Interviewer: An arginine sits among hydrophobic residues and histidines on the strands of our target, N-acetylglutamate synthase. Here are the sequences.

Target: MLQYDGKTFIPQSNSSNGEVSEGTIFQYRQDGNILTGTYQGGSIVSGVLVGTVKEDGTLHFRYHHVGKDGSMRSGSCHSTPKQLDNGKIQLLERWKWMDGDQSEGESVIVEQ

Starting minibinder: MKTVKNPKNYKIAIEKFKEKLEIYKSLPEEERSEFVEATLPLLALYQLLKDGYVDMDEFTDEEYIELIEEAKEELKNQ

Predicted complex (target, then binder):
């Protein structure tokens, strides 16, 4: 029924200009088509995200986090799901910072 | 006056963020932090999505940033 509710994701890869790395854990919740989540670990002290899940399972959300150095960043992300052979979900993420240089990048996170 | 795709929904979004800011500012100091304040736009976005006023494609990232700054400026002047 709900596809992402209660799922945990961990990083598999990220662009060099991204801030999510080994040790970051994502905790997703879903109510209808509304996606929420938190993330923390690695260099991230706390992060939150809000957006929606489309009918094809793709995600579009905005996020904000604070790092261990006290810096705060905001951005947006489009995620495309791939179901792996073991039934777990892999998300290909295309993200963009909304502050600073407004650069873009890609990352992959995988269901734990 | 900014030109936006949907001026009515843009104004509704500004008012929702102002509501979250006003509630936040009324909290005791120990319940406030720079991080919590910075997440208020996402709380407003959640409410807008849940109430059905907008979808995620309603505002570009640039428009989203602009409405946040406009809401802050409006409260600063009251």
């Amino acid at each position: 029924m709900l596809q992402y509710d209660g799922k945990t994701f961990i990083p598999q890869s990220n662009s060099s200009n991204g801030e999510v790395s080994e040790g970051t854990i994502f905790q997703y919740r879903q109510d209808g088509n509304i996606l929420t989540g938190t993330y923390q670990g690695g260099s991230i002290v706390s992060g939150v995200l809000v957006g929606t899940v489309k009918e094809d399972g793709t995600l579009h959300f905005r996020y904000h986090h604070v790092g261990k150095d006290g810096s705060m960043r905001s951005g947006s992300c489009h995620s495309t799901p791939k179901q792996l052979d073991n039934g777990k979900i892999q998300l290909l993420e295309r993200w963009k910072w909304m502050d600073g240089d407004q650069s873009e990048g890609e990352s992959v996170i995988v269901e734990q | 006056m900014k030109t936006v795709k949907n001026p009515k929904n843009y104004k509704i979004a500004i008012e929702k963020f102002k509501e979250k800011l006003e509630i936040y500012k009324s909290l005791p100091e120990e319940e406030r932090s720079e991080f919590v304040e910075a997440t208020l736009p996402l709380l407003a976005l959640y409410q807008l999505l849940k109430d059905g006023y907008v979808d995620m494609d309603e505002f570009t990232d640039e428009e989203y940033i602009e409405l946040i700054e406009e809401a802050k400026e409006e409260l600063k002047n009251q």

How do they meet?

Designer: That arginine is the target's R62. The binder lays its second helix across the strands, while the following loop and third helix gather around R62. Every structure and outcome here comes from computation, with no assay behind it. Each mutant is compared with the template, the best design so far.

Interviewer: What does L49K/K50R do?

Designer: It is predicted to be very harmful. In the second helix, position 49 loses the target's G51 and T52, and position 50 loses its salt bridge to the target's D31. The binder's M56 also sheds contacts. Either substitution could be responsible.

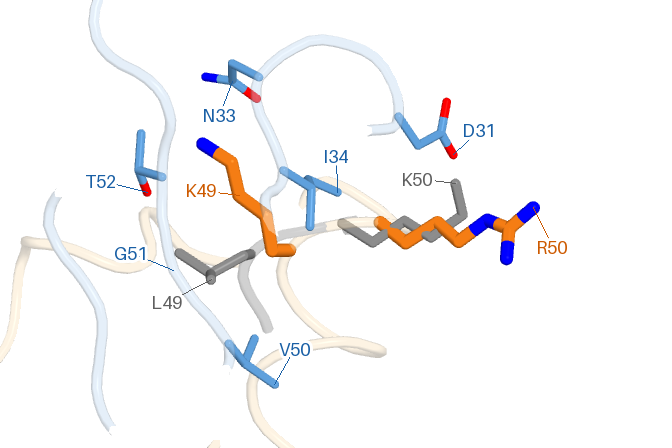
L49K/K50R near target D31, I34, G51 and T52, with old side chains gray, new ones orange and target residues blue. Dashes in these pictures mark polar contacts in a single prediction; the description keeps to bonds found in a majority of the models.

Interviewer: And L42W/I65Y?

Designer: This mutant is far less likely to bind, by the model. Both larger side chains reach more of the target, with W42 hydrogen bonding to the backbone of R62 and Y65 to that of G75. But the binder's D57 loses its hydrogen bond, and its D61 and Y64 leave the target's M98. The added bulk may displace neighbours.

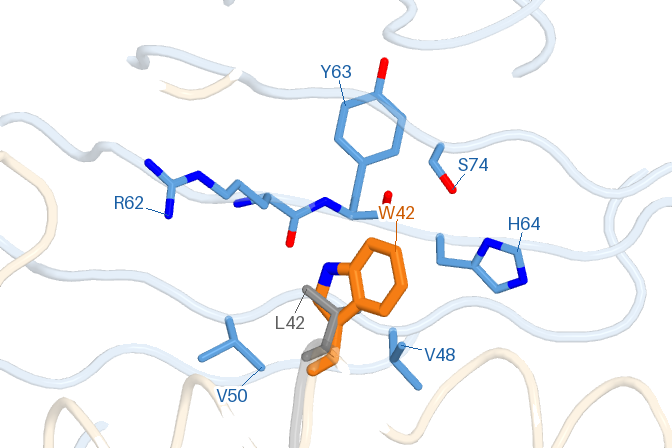
L42W beside target V48, V50, R62 and H64.

Interviewer: How about T39S?

Designer: It is predicted to be harmless, with no gain either. The threonine rests on the target's V48, whereas serine only grazes V48 and H64. Its lost methyl group seems to matter little.

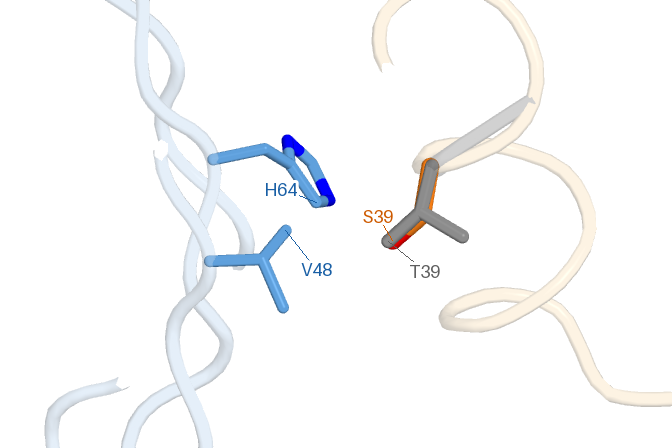
T39S near target V48 and H64.

Interviewer: What about L49V?

Designer: The model makes binding much less likely. Valine keeps the target's I34 but, like lysine earlier, misses G51 and T52, and the binder's L45 leaves the target's V50. Leucine probably has the shape to fill the space over that glycine.

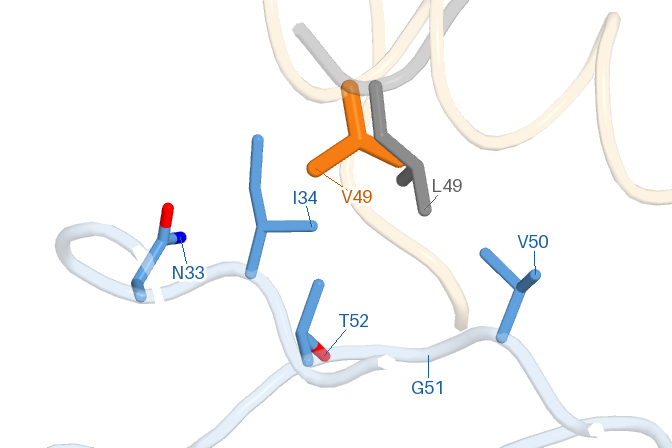
L49V beside target I34, G51 and T52.

Interviewer: What comes of E34P/T39I?

Designer: The pair is predicted to be helpful and becomes the template. P34 touches the target's M72, as glutamate did, while I39 keeps V48 and adds H64. Proline may steady the start of the second helix, and isoleucine offers more hydrophobic surface, but the credit can't be divided.

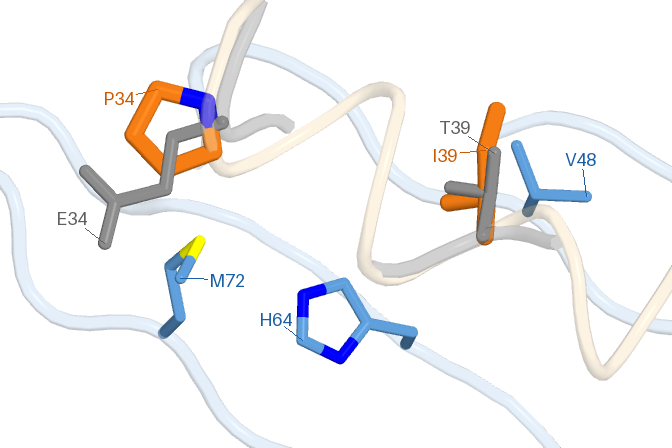
E34P/T39I with target V48, H64 and M72.

Interviewer: And E58N, in the loop?

Designer: By the model, it is less likely to bind. Neither side chain touches the target consistently, so the contacts don't explain this.

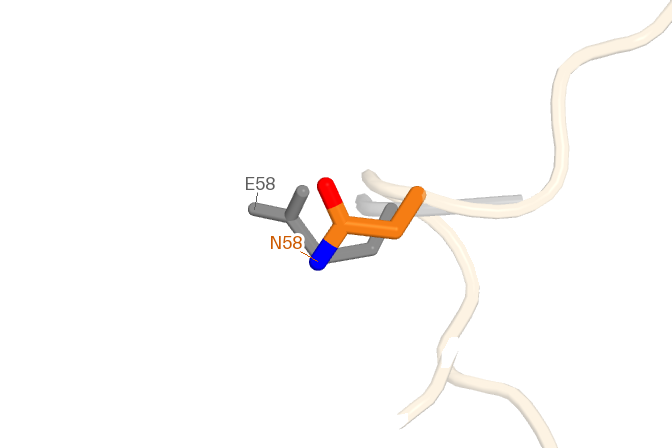
E58N, with no target residue close enough to draw.

Interviewer: How does F35L/L43Q fare?

Designer: It is predicted to be harmful. In the second helix, F35 covers the target's S46, H64, H65 and V66, while leucine keeps only S46. Position 43 has no lasting target contact either way, and this mutant alone can't separate the two effects.

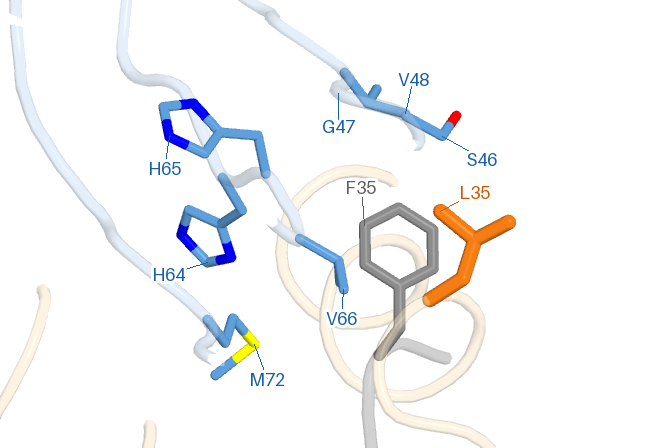
F35L near target S46, H64, H65 and V66.

Interviewer: What about S33T/P34E?

Designer: Binding becomes less likely, by the model. The restored glutamate still touches the target's M72, and loop position 33 stays off the target. That fits a useful proline, although the threonine could be to blame.

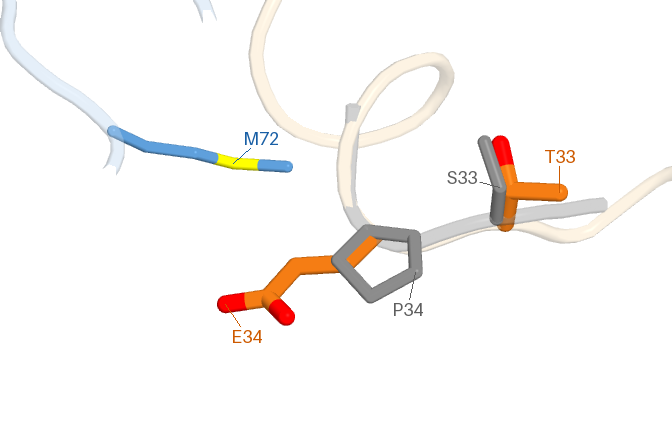
S33T/P34E near target M72.

Interviewer: And F35L alone?

Designer: That is predicted to be harmless, about level with the template. Leucine again keeps only the target's S46, but the binder's P34 meets the target's V66, and the binder's A38 forms a backbone hydrogen bond with the target's H64, perhaps compensating. This points to L43Q in the earlier pair, possibly through the binder's own packing.

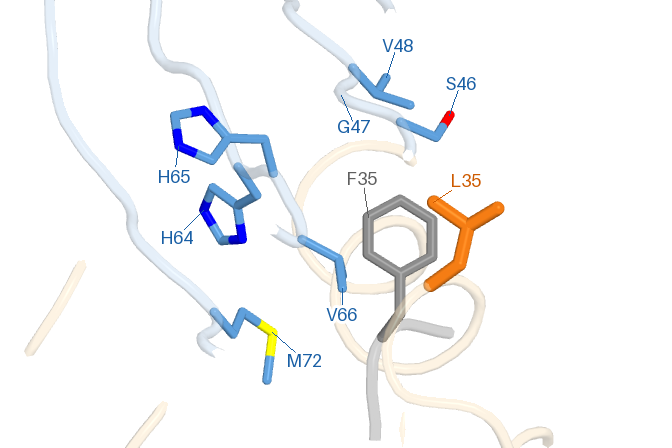
F35L beside target S46, H64, H65 and V66.

Interviewer: What does Y46K do?

Designer: The substitution is predicted to be harmful. Tyrosine lies on the target's I34 and T36, while lysine touches T36 and V50 but leaves I34. A broad ring probably covers this patch better than a flexible, charged chain.

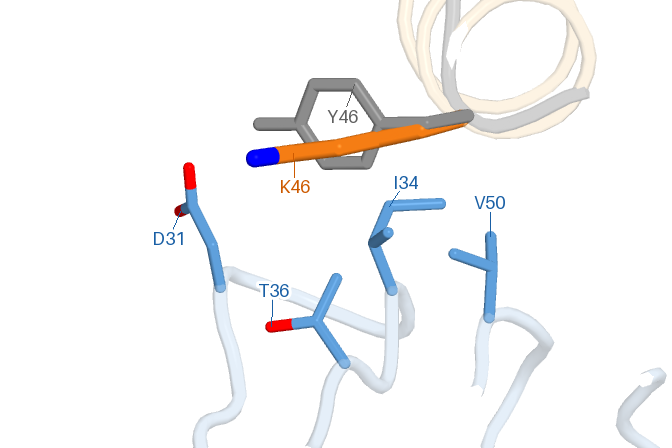
Y46K near target I34, T36 and V50.

Interviewer: And Y64E/I65L, in the third helix?

Designer: The model rates it far less likely to bind. Both positions keep their target partners, and E64 even adds a salt bridge to R62. Farther away, the binder's I39 leaves the target's V48. The new charge pair may be a poor trade for tyrosine's ring, though I65L could contribute.

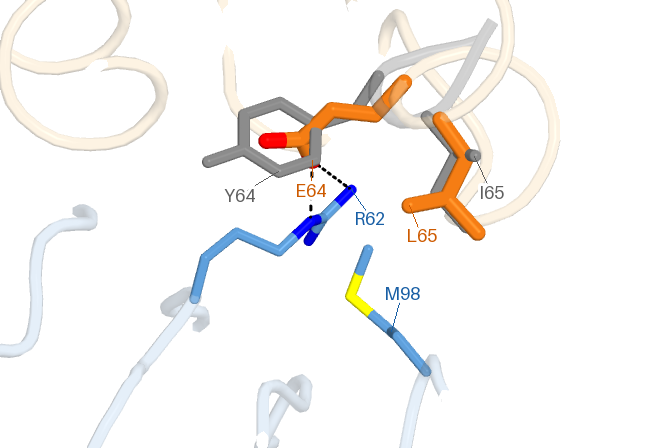
Y64E/I65L beside target R62 and M98.

Interviewer: How about K50Y?

Designer: It is less likely to bind, by the model. Tyrosine settles against the target's I34 but gives up the salt bridge to D31. Arginine lost that bridge too, so lysine may be especially well placed here.

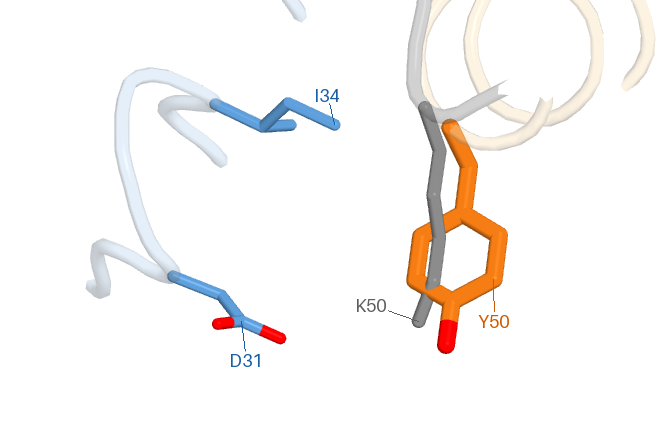
K50Y near target D31 and I34.

Interviewer: What happens with D57Y?

Designer: It is predicted to be strongly harmful. This loop aspartate forms a salt bridge with the target's K54 and a hydrogen bond with H60. Tyrosine merely leans on H60, which apparently can't replace those polar links.

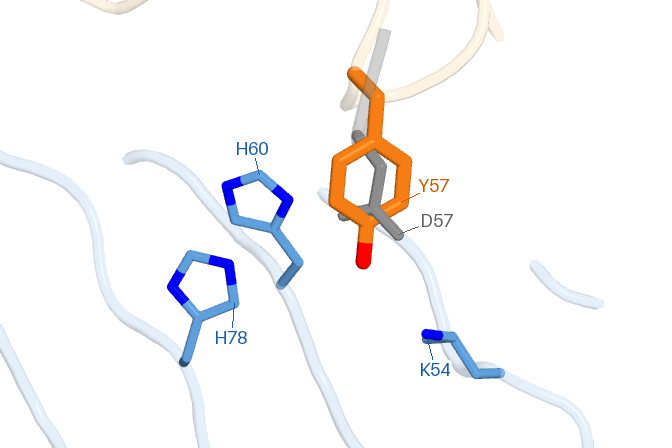
D57Y with target K54, H60 and H78.

Interviewer: And D61Y?

Designer: Binding is much less likely, by the model. From the third helix, D61 pairs with the target's R62 and hydrogen bonds to S76. Tyrosine touches R62 and M98 but makes neither bond, and the binder's Y64 and I65 leave M98. The small carboxylate probably helps seat this helix.

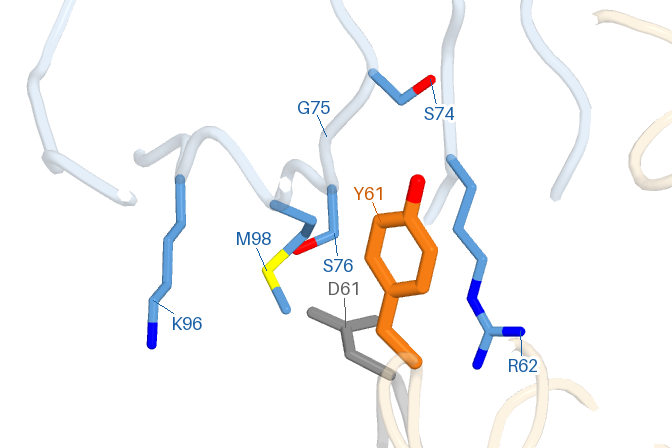
D61Y among target R62, S76 and M98.

Interviewer: What about F35M?

Designer: The prediction is that it is harmful. Methionine retains the target's S46, H64 and V66, losing H65. Leucine keeps less yet is tolerated, so lost contact alone doesn't explain the result.

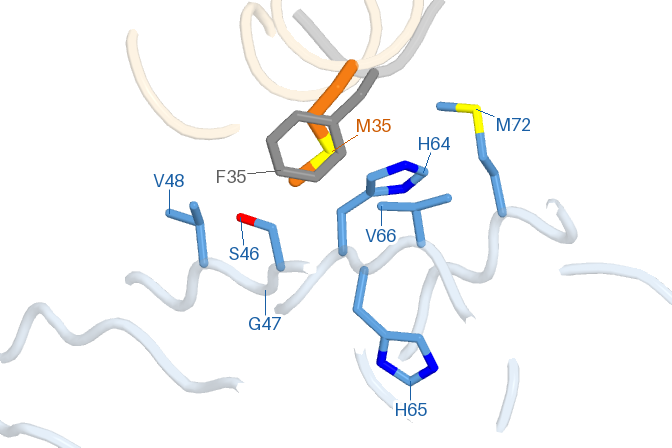
F35M near target S46, H64, H65 and V66.

Interviewer: How does Y10R fare?

Designer: It is more likely to bind, by the model, and becomes the template. Position 10, in the first helix, has no stable target contact before or after. The effect may come through the binder's fold or charge, but the interface offers no explanation.

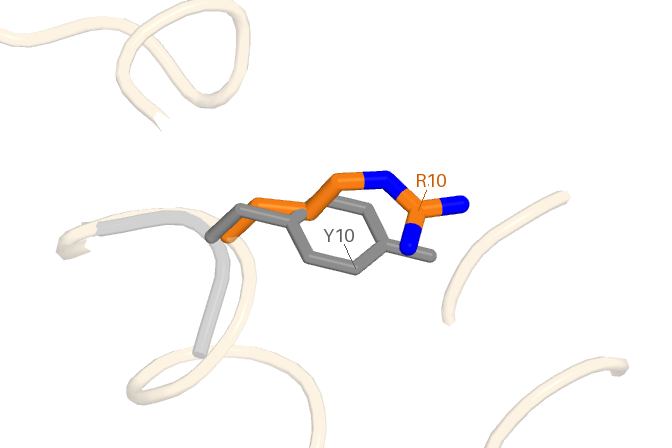
Y10R, with no target residue near enough to show.

Interviewer: And T60W?

Designer: That is predicted to be severely harmful. The loop threonine has a backbone hydrogen bond with the target's R62, whereas tryptophan holds no lasting contact. The binder's M56 also leaves R62, and its D57 loses the bond to the target's H60. The bulky ring probably reshapes the loop.

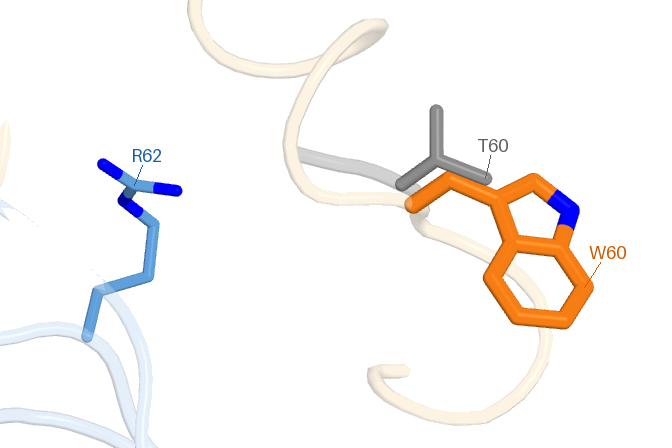
T60W beside target R62.

Interviewer: Which design comes out best overall?

Designer: The one carrying Y10R/E34P/T39I. By the model, it is far more likely to bind than the start, and its interface is predicted with confidence.

Final sequence: MKTVKNPKNRKIAIEKFKEKLEIYKSLPEEERSPFVEAILPLLALYQLLKDGYVDMDEFTDEEYIELIEEAKEELKNQ

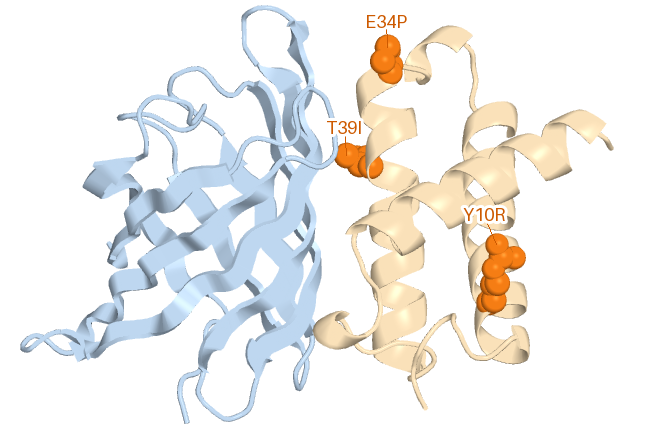
The whole final complex, with the target pale blue, the binder pale orange and the side chains that differ from the start as orange spheres.

Interviewer: So what does this target want from a binder?

Designer: The predictions favor a hydrophobic helix face on the strands, with binder I39 over target V48, L42 over V48 and V50, Y46 over I34 and T36, and L49 over G51 and T52. Binder position 35 accepts phenylalanine or leucine. P34 is favored together with I39, and R10 helps from outside the interface.

They also favor well-placed charges, pairing binder K50 with target D31, D57 with K54, and D61 with R62. The binder's loop should keep E58, M56 against the strands, and T60 for its backbone bond to R62, followed by Y64 and I65 on the target's M98.

Avoid shortening or charging the binder's L49, trading its salt bridges for aromatic rings, or crowding the target's R62 with larger side chains. Extra contacts alone don't make predicted binding better.